Biochemist: A phenylalanine on the target sits ringed by side chains from both chains of an antibody Fv. The target is a DUF7740 domain-containing protein from Caudoviricetes.

Its sequence is: MDEKEQLVLEYYDCIMTCELSVAMARKFGEYENKALRSCCKMLGKRIKNDSIRRIIKGVQKANYPVGALAKIRREFDEACG

The starting Fv is: VH: EVQLVQSGAEVKKPGESLKISCKGSGYRFTFGYLGWVRQMPGKGLEWMGIIFPLLDLIRYSPSFQGQVTISADKSITTAYLQWSSLKASDTAMYYCARSTEYKGDGFAYWGQGTLVTVSS VL: DIVMTQTPLSSPVTLGQPASISCRSSQSLLDDYGDNDLSWLQQRPGQPPRLLIYKASNRASGVPDRFSGSGAGTDFTLKISRVEAEDVGVYYCMQYVQPRLTFGGGTKVEIK

The predicted pose of the binder on its target:
């Protein structure tokens, strides 16, 4: 697997982890934006790629993190095809 | 391959504490939630509670709220079930099971079980 | 909490004949995505539970096609088209639409 494919998979994995956190927060009756901020904080400690880490921190710091997540998911899907 | 490996059988006396474990491997530990199930001798299955380890979101079944503690350590991909003071009525087989909502596999993965015997 | 009611409690069956197990829930198991969050589990004597069916009708990996699930909302059925000796055990339905999960009471399938 080349470096570009690994980066795309790592980025996709971060997006999916954030989306899962939102889905689970909803299922448990918890606030989605708060759960997403917590998820982003944890991912930020583990992400090695600076560009991915910056994007995830941007979601964490957004006024509406769930909306910011939806935007980066749309951009990711468009870039992949 | 996905595996859930539980800690070994326990023989305890009433009033003693106990913490049993369920170590997951072969999957992303935080991608989904894990539950604990009790089966008393000759009886059916009972959910005790579930945990979503990424966010430490926990829900207990009413019979078990305040009776046990469910927790997880993400760094070693391990979930725990813990009693502060065992009773003879805690004698049972205990299973852990895992599901992921987004994959829809409906608790496809089960541990081998941990037999806990509490007797004086 | 969602109450899961299984019938029958015991199902003695002649080898090679069909078996049918019913599960009724006190509330709809339909999730926000349009799936019914119901599983069927098999527990053979002395073994851990094994997933047979998830989302009401999807067979889990490695499960023979003689097992099928159907139903929606509050009424669900597990069918075994031709019971084999290895199918002896207790079958449970369970819901996972809510975080407070619940099982049905179980149905013992045995050879008569």
């Amino acid at each position: 697997m080349d470096e570009k494919e690994q980066l795309v998979l790592e980025y996709y994995d971060c997006i999916m982890t954030c989306e899962l956190s939102v889905a689970m927060a909803r299922k448990f009756g918890e606030y989605e934006n708060k759960a997403l901020r917590s998820c982003c904080k944890m991912l930020g400690k583990r992400i090695k790629n600076d560009s991915i880490r910056r994007i995830i921190k941007g979601v964490q710091k957004a006024n509406y993190p769930v909306g910011a997540l939806a935007k980066i998911r749309r951009e990711f899907d468009e870039a992949c095809g | 391959e996905v595996q859930l490996v539980q800690s070994g059988a326990e023989v305890k006396k009433p009033g003693e504490s106990l913490k049993i474990s369920c170590k997951g491997s072969g999957y992303r530990f935080t991608f989904g939630y894990l539950g604990w199930v009790r089966q008393m001798p000759g009886k059916g299955l009972e959910w005790m509670g579930i945990i979503f380890p990424l966010l430490d979101l926990i829900r207990y079944s009413p019979s078990f709220q305040g009776q046990v503690t469910i927790s997880a350590d993400k760094s070693i991909t391990t979930a725990y079930l813990q009693w502060s003071s065992l009773k003879a009525s805690d004698t049972a087989m205990y299973y852990c099971a895992r599901s992921t909502e987004y994959k829809g596999d409906g608790f496809a993965y089960w541990g081998q079980g941990t037999l806990v015997t509490v007797s004086s | 909490d969602i109450v899961m009611t299984q019938t029958p409690l015991s199902s003695p069956v002649t080898l090679g004949q069909p078996a049918s197990i019913s599960c009724r829930s006190s509330q709809s198991l339909l999730d926000d995505y349009g799936d019914n969050d119901l599983s069927w589990l098999q527990q053979r004597p002395g073994q851990p539970p094994r997933l047979l069916i998830y989302k009401a009708s999807n067979r889990a990996s490695g499960v023979p096609d003689r097992f099928s699930g159907s139903g929606a909302g509050t009424d669900f059925t597990l069918k075994i088209s031709r019971v084999e000796a290895e199918d002896v055990g207790v079958y449970y339905c369970m819901q996972y639409v809510q975080p407070r999960l619940t099982f049905g009471g179980g149905t013992k399938v045995e050879i008569k």

Structural biologist: That is F28. Every structure and effect here comes from comparing computed models, not from measurement. Binder residues carry HC or LC, for heavy or light chain, and are numbered sequentially along each; unprefixed residues are the target's. HC I50, HC F52, HC L57, HC R59 and LC P99 surround F28, while both chains make polar contacts with K27.

Biochemist: In which direction does HC F52D move binding?

Structural biologist: Downward, in the prediction. This CDR-H2 ring lies against L20, S21, M24 and F28, and with aspartate no reliable pose emerges. A short, charged side chain probably suits that largely nonpolar patch poorly. The start remains the working design.

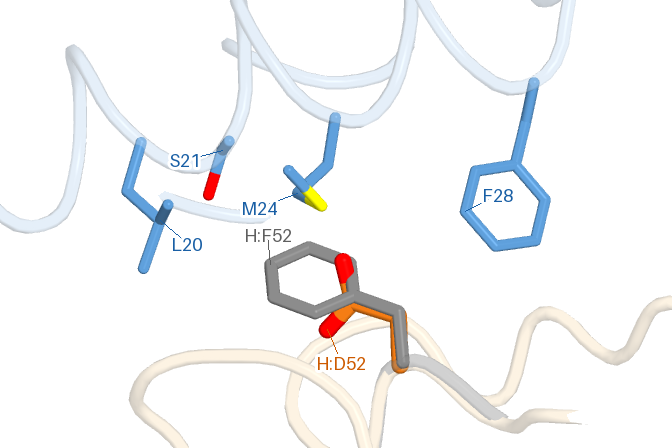
HC F52D is overlaid on the earlier pose, with the old side chain gray, the new one orange and target L20, S21, M24 and F28 blue. The close-ups each come from a single predicted structure, whose polar contacts are dashed; the text goes by what most predictions agree on, which may be fewer bonds.

Biochemist: Should I worry that LC P99A might wreck binding?

Structural biologist: No, it is predicted to enhance it. Alanine keeps this CDR-L3 position against K27 and F28 and adds a backbone-to-backbone hydrogen bond with K27, plausibly because it has the amide hydrogen proline lacks. HC Y33 also gains packing against K27, while HC L54 leaves C39. This becomes the working design.

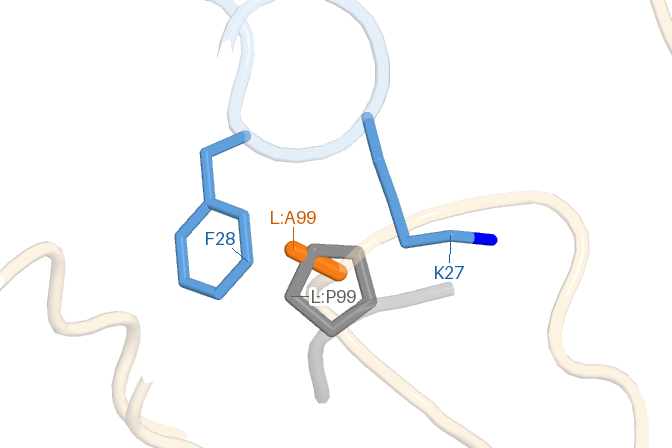
LC P99A is shown with target K27 and F28.

Biochemist: Does LC Y96E enhance binding?

Structural biologist: Yes, predicted binding improves, and the substitution is kept. Both residues make a backbone hydrogen bond to K27, so the contacts don't explain the gain. An acid near that lysine may be electrostatically favorable.

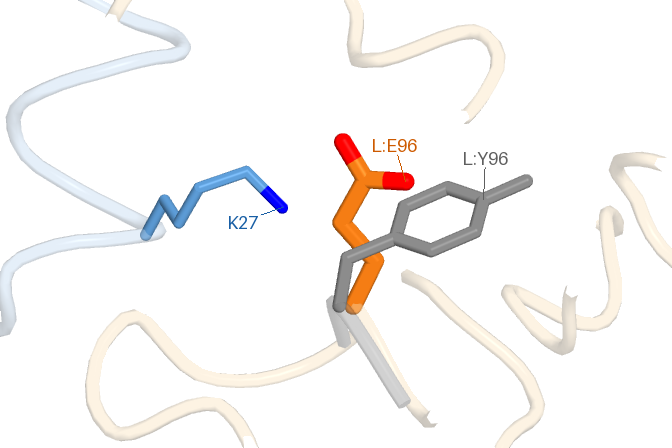
LC Y96E is shown with target K27.

Biochemist: Are HC F31N, HC L57G and HC Y102Q together likely to be harmful?

Structural biologist: Yes, very harmful by prediction, so they are dropped. HC F31 covers M16, T17 and L20; HC L57 meets F28 and E30; HC Y102 spans M16, E19, L20 and A23. The variant cannot be placed confidently. Losing so much nonpolar surface is a likely cause, though no single substitution can be blamed.

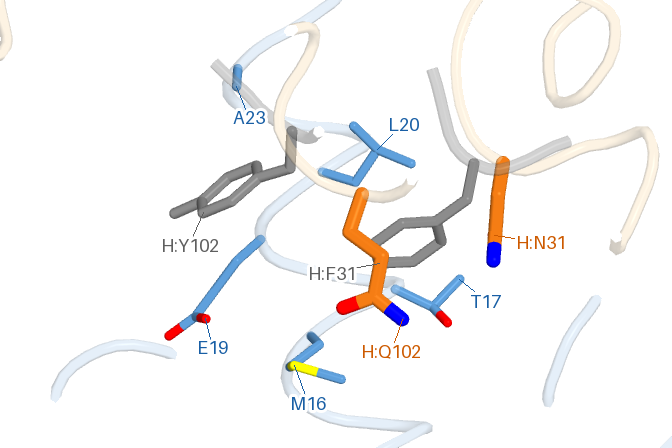
HC Y102Q and HC F31N are shown with target M16, T17, E19, L20 and A23.

Biochemist: Is HC F52Q tighter or looser than the working design?

Structural biologist: Looser, as modelled. Glutamine still reaches M24 and F28 but gives up L20 and S21. HC L54 picks those up, along with T17, apparently without making up for the ring's broad face. Phenylalanine stays.

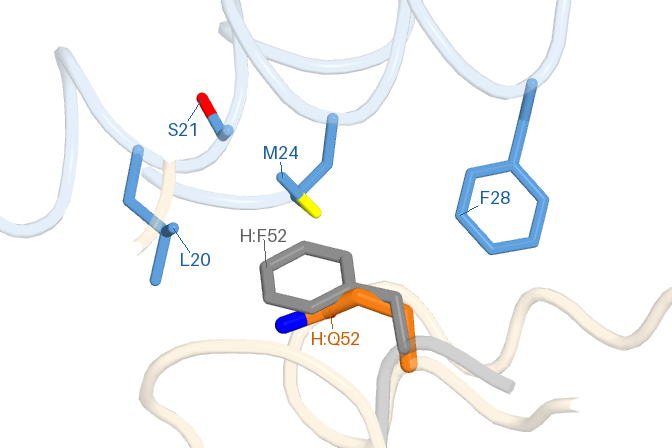
HC F52Q is shown with target L20, S21, M24 and F28.

Biochemist: How does binding shift, if at all, with LC A99Y?

Structural biologist: It is predicted to shift downward. Tyrosine preserves the backbone bond to K27 and the contact with F28, but no longer packs against K27. A small side chain seems to nestle better there, so alanine stays.

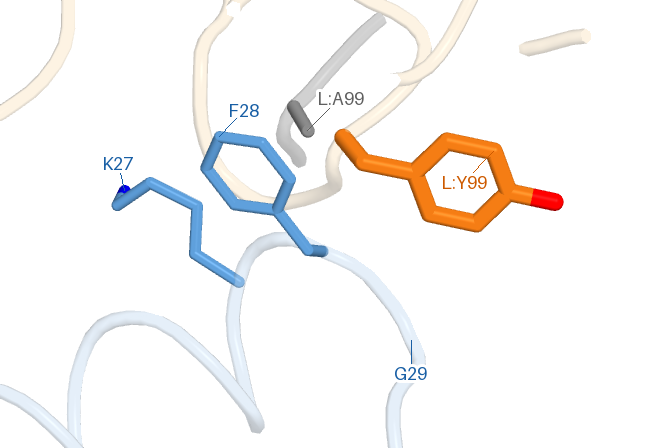
LC A99Y is shown with target K27, F28 and G29.

Biochemist: Which way does binding go with HC R28K, HC I50N and HC R59T?

Structural biologist: Sharply downward, by prediction, and none is kept. HC K28 retains the salt bridge to D13, and HC N50 still touches F28. HC T59 touches F28 too, but loses arginine's hydrogen bond to its backbone and the salt bridge to E30. That lost reach may matter, although this round doesn't isolate it.

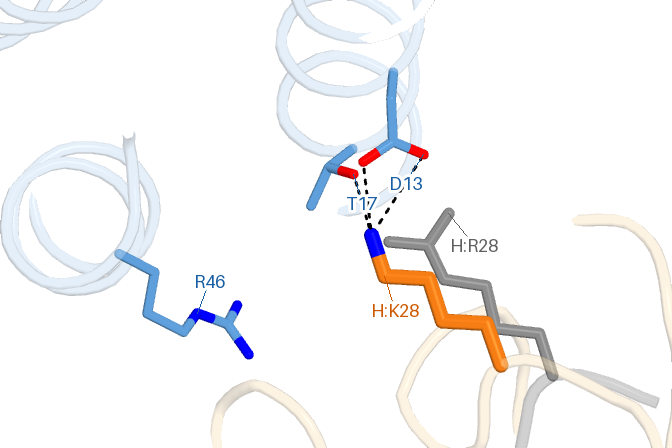
HC R28K is shown with target D13, T17 and R46.

Biochemist: Should I be concerned about HC L57V?

Structural biologist: Yes, binding is predicted to worsen greatly. Valine still meets F28 and E30, but the pose shifts: HC F52 loses L20 and S21, and HC F31 trades L20 for C39 and L43. Perhaps the shorter, beta-branched side chain keeps its contacts only by displacing the Fv. Leucine stays.

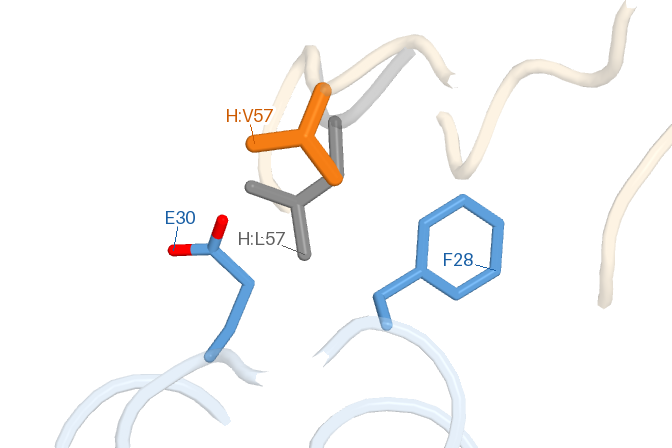
HC L57V is shown with target F28 and E30, the old binder overlaid on the new pose.

Biochemist: Does LC Y33W improve binding?

Structural biologist: No, predicted binding is about the same. This CDR-L1 tyrosine hydrogen-bonds to R26, whereas tryptophan only grazes A23 and R26. The bond may contribute little, or the larger ring may offset its loss. The working design keeps tyrosine.

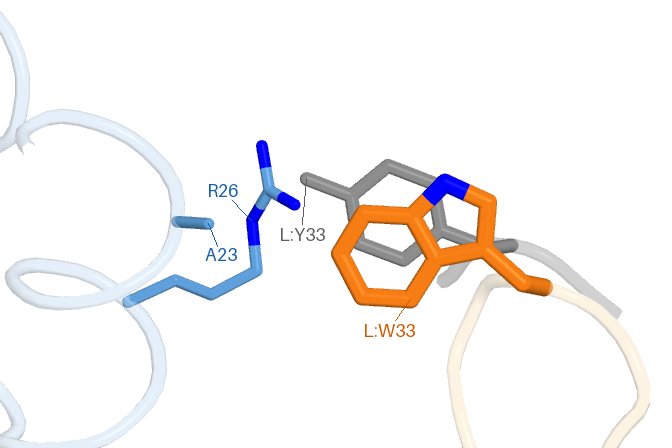
LC Y33W is shown with target A23 and R26.

Biochemist: Is HC L57D likely to hurt?

Structural biologist: Yes, the predicted loss is large, and it is discarded. Leucine's packing against F28 and E30 gives way to a complex with no dependable pose. Aspartate is short, like valine, and would also bring negative charge toward E30, so both reach and chemistry probably count against it.

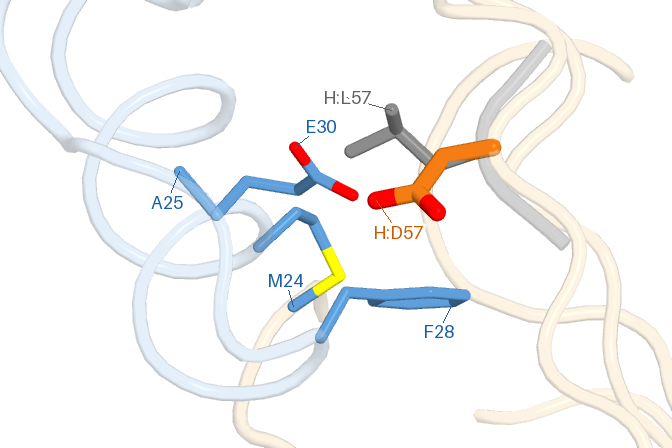
HC L57D is overlaid on the earlier pose beside target M24, A25, F28 and E30.

Biochemist: Do HC F29E and HC T100K make a tighter or a looser binder?

Structural biologist: A looser one, as computed, so the pair is set aside. Neither original residue touches the target steadily. HC E29 gains a salt bridge to R46, while HC K100 finds no lasting partner. HC Y102 gains D13 but loses L20. These contacts don't clearly account for the decline.

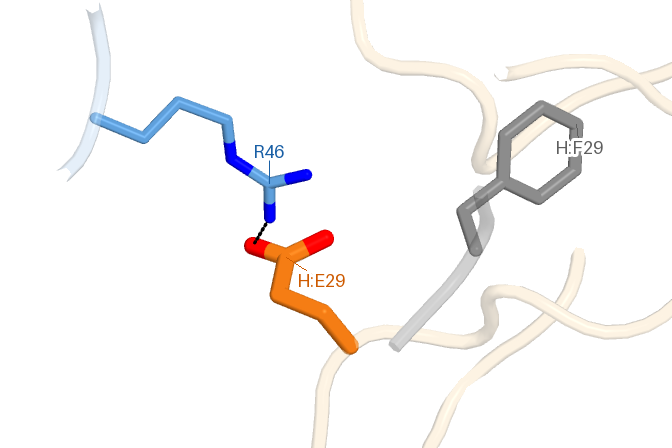
HC F29E is shown with target R46, the old binder overlaid on the new pose.

Biochemist: Is there any shift with HC F52D, LC A99L and LC L101Y?

Structural biologist: Predicted binding shifts far downward, and all are rejected. LC L101 has no steady target contact, but the other positions both border F28. No trustworthy pose remains to inspect. HC F52D is already unfavorable alone; the share of the LC substitutions is unresolved.

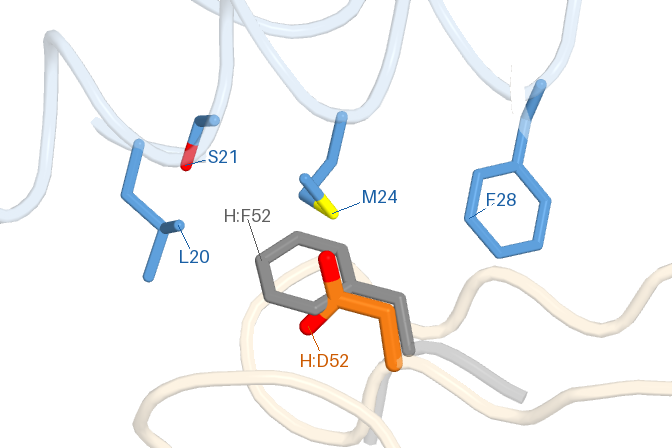
HC F52D is overlaid on the earlier pose beside target L20, S21, M24 and F28.

Biochemist: What direction does binding take with HC F29E, HC G104T and LC Q98V?

Structural biologist: Upward, in the prediction, and all three join the working design. HC T104 in CDR-H3 rests against K27, where glycine has no steady contact. HC E29 bridges to R46 but sits near the like-charged D13, and LC V98 only brushes K27, as glutamine does. Elsewhere, HC Y102 gains a hydrogen bond to D13 and HC R59 loses its bridge to E30. The threonine's packing may help, but the credit belongs to the set.

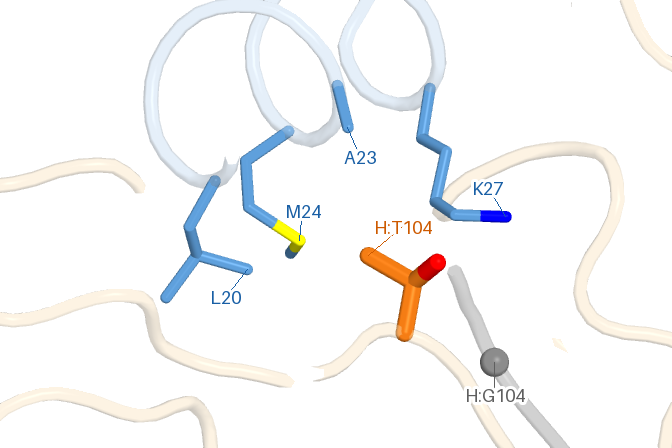
HC G104T is shown with target L20, A23, M24 and K27.

Biochemist: Should HC F31R, HC G32I and HC F52V worry me?

Structural biologist: Yes, binding is expected to weaken, so they aren't kept. HC R31 forms a salt bridge to D13 and a hydrogen bond to T17, but the bridges from HC R28 to D13 and HC E29 to R46 disappear. HC I32 merely skims M24. HC V52 loses L20 and S21, echoing glutamine there, which may be part of the cost.

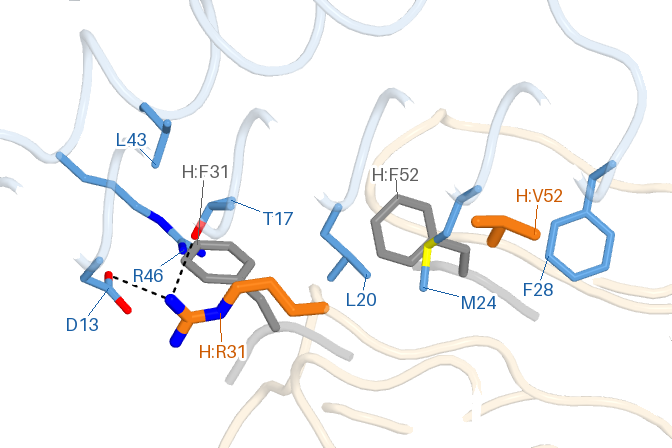
HC F31R and HC F52V are shown with target D13, T17, L20, M24, F28, L43 and R46.

Biochemist: Do HC R28H and HC F31V enhance binding?

Structural biologist: Yes, as modelled, and both carry forward. Histidine gives up arginine's contact with L9 and its salt bridge to D13. Valine keeps T17 but loses the ring's contact with R46. Those losses don't explain an improvement, though they suggest this part of CDR-H1 can do without large side chains.

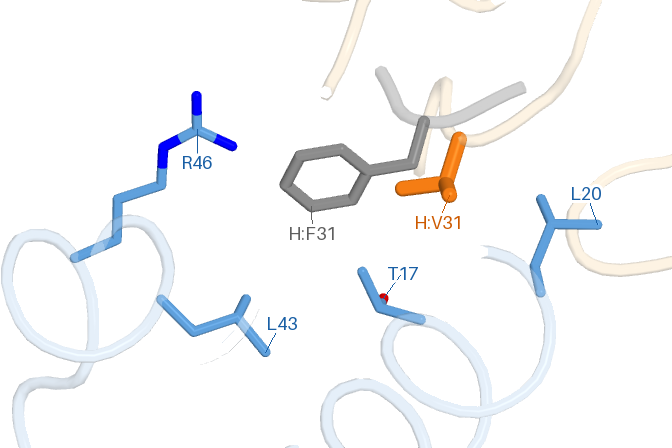
HC F31V is shown with target T17, L20, L43 and R46.

Biochemist: Is binding tighter or looser with HC F52Q, LC Y33N and LC D37N?

Structural biologist: Much looser, by prediction, so the working design stands. HC Q52 has no stable hold on the nonpolar patch, LC N33 lets go of A23 and R26, and LC N37 reduces a salt bridge with K27 to a glancing touch. HC F52Q is unfavorable alone in an earlier round, and the other losses may compound it.

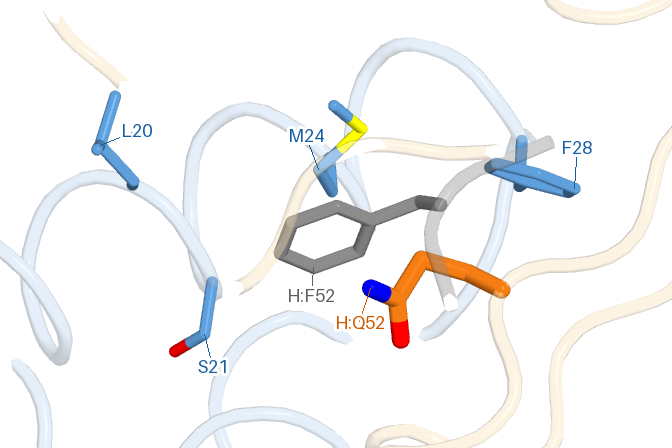
HC F52Q is shown with target L20, S21, M24 and F28.

Biochemist: Can you tell me how binding shifts with HC L55N and HC Y102F?

Structural biologist: Steeply downward, as computed, and neither is retained. HC L55 lies across S21, A35, S38 and C39, while asparagine offers only a hydrogen bond to S21. HC Y102 presses against D13, M16 and T17, whereas phenylalanine hardly reaches M16, T17 and L20. Either loss of packing could be responsible.

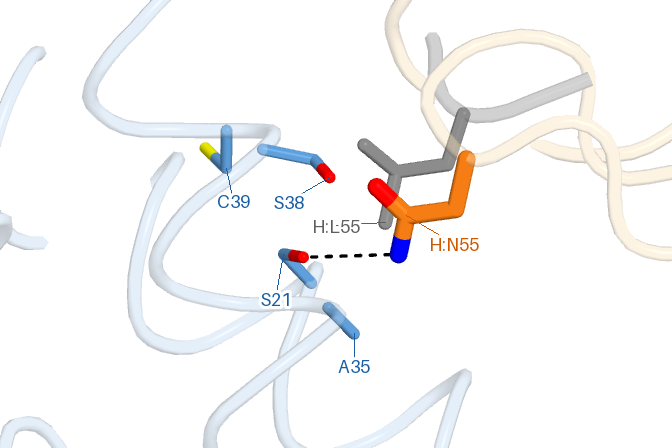
HC L55N is shown with target S21, A35, S38 and C39.

Biochemist: Which way do HC R59F, LC V98W and LC A99S move binding?

Structural biologist: Far downward, in the prediction, with no credible pose, so they are dropped. In the working design, HC R59 bonds to the F28 backbone and again pairs with E30; a phenylalanine side chain can do neither. Added bulk at LC V98 or polarity at LC A99 might also disturb the fit around K27, but these effects can't be separated.

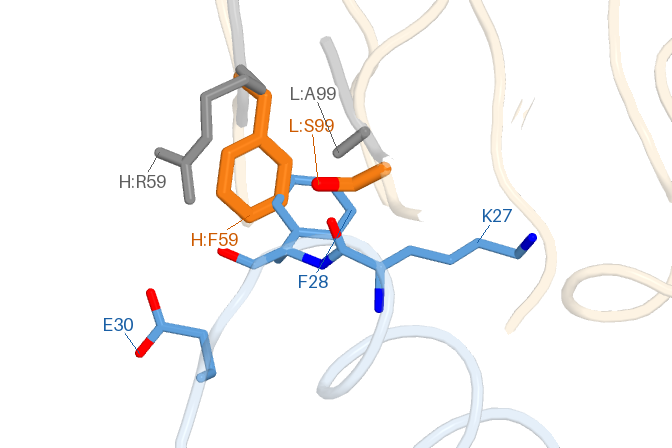
HC R59F and LC A99S are overlaid on the earlier pose beside target K27, F28 and E30.

Biochemist: Which design is best overall?

Structural biologist: The one carrying HC R28H, HC F29E, HC F31V, HC G104T, LC Y96E, LC Q98V and LC P99A. It is predicted to bind far better than the start, with a confidently modelled interface.

Its sequence is: VH: EVQLVQSGAEVKKPGESLKISCKGSGYHETVGYLGWVRQMPGKGLEWMGIIFPLLDLIRYSPSFQGQVTISADKSITTAYLQWSSLKASDTAMYYCARSTEYKTDGFAYWGQGTLVTVSS VL: DIVMTQTPLSSPVTLGQPASISCRSSQSLLDDYGDNDLSWLQQRPGQPPRLLIYKASNRASGVPDRFSGSGAGTDFTLKISRVEAEDVGVYYCMQEVVARLTFGGGTKVEIK

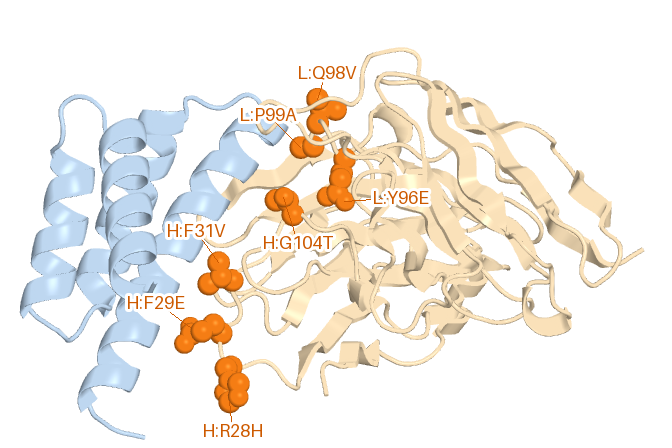
The whole final complex shows the target in pale blue, the binder in pale orange and side chains that differ from the start as orange spheres.

Biochemist: So what does this target want from a binder?

Structural biologist: The predictions favor a nonpolar CDR-H2 core: an aromatic ring at HC F52 across L20, S21, M24 and F28, and leucine's reach at HC L57. Combined substitutions suggest, less directly, keeping HC L55 against A35 and C39, HC R59 paired with E30, and HC Y102 over D13, M16 and T17.

Around K27, they favor small LC A99, with its backbone free to hydrogen-bond, and acidic LC E96. The salt bridge from LC D37 and packing from HC T104 fit that picture, though neither is tested alone. CDR-H1 accepts smaller residues in HC H28 and HC V31, and LC Y33 tolerates another aromatic.

They disfavor polar replacements for HC F52, shorter or acidic ones for HC L57, and bulk in place of LC A99.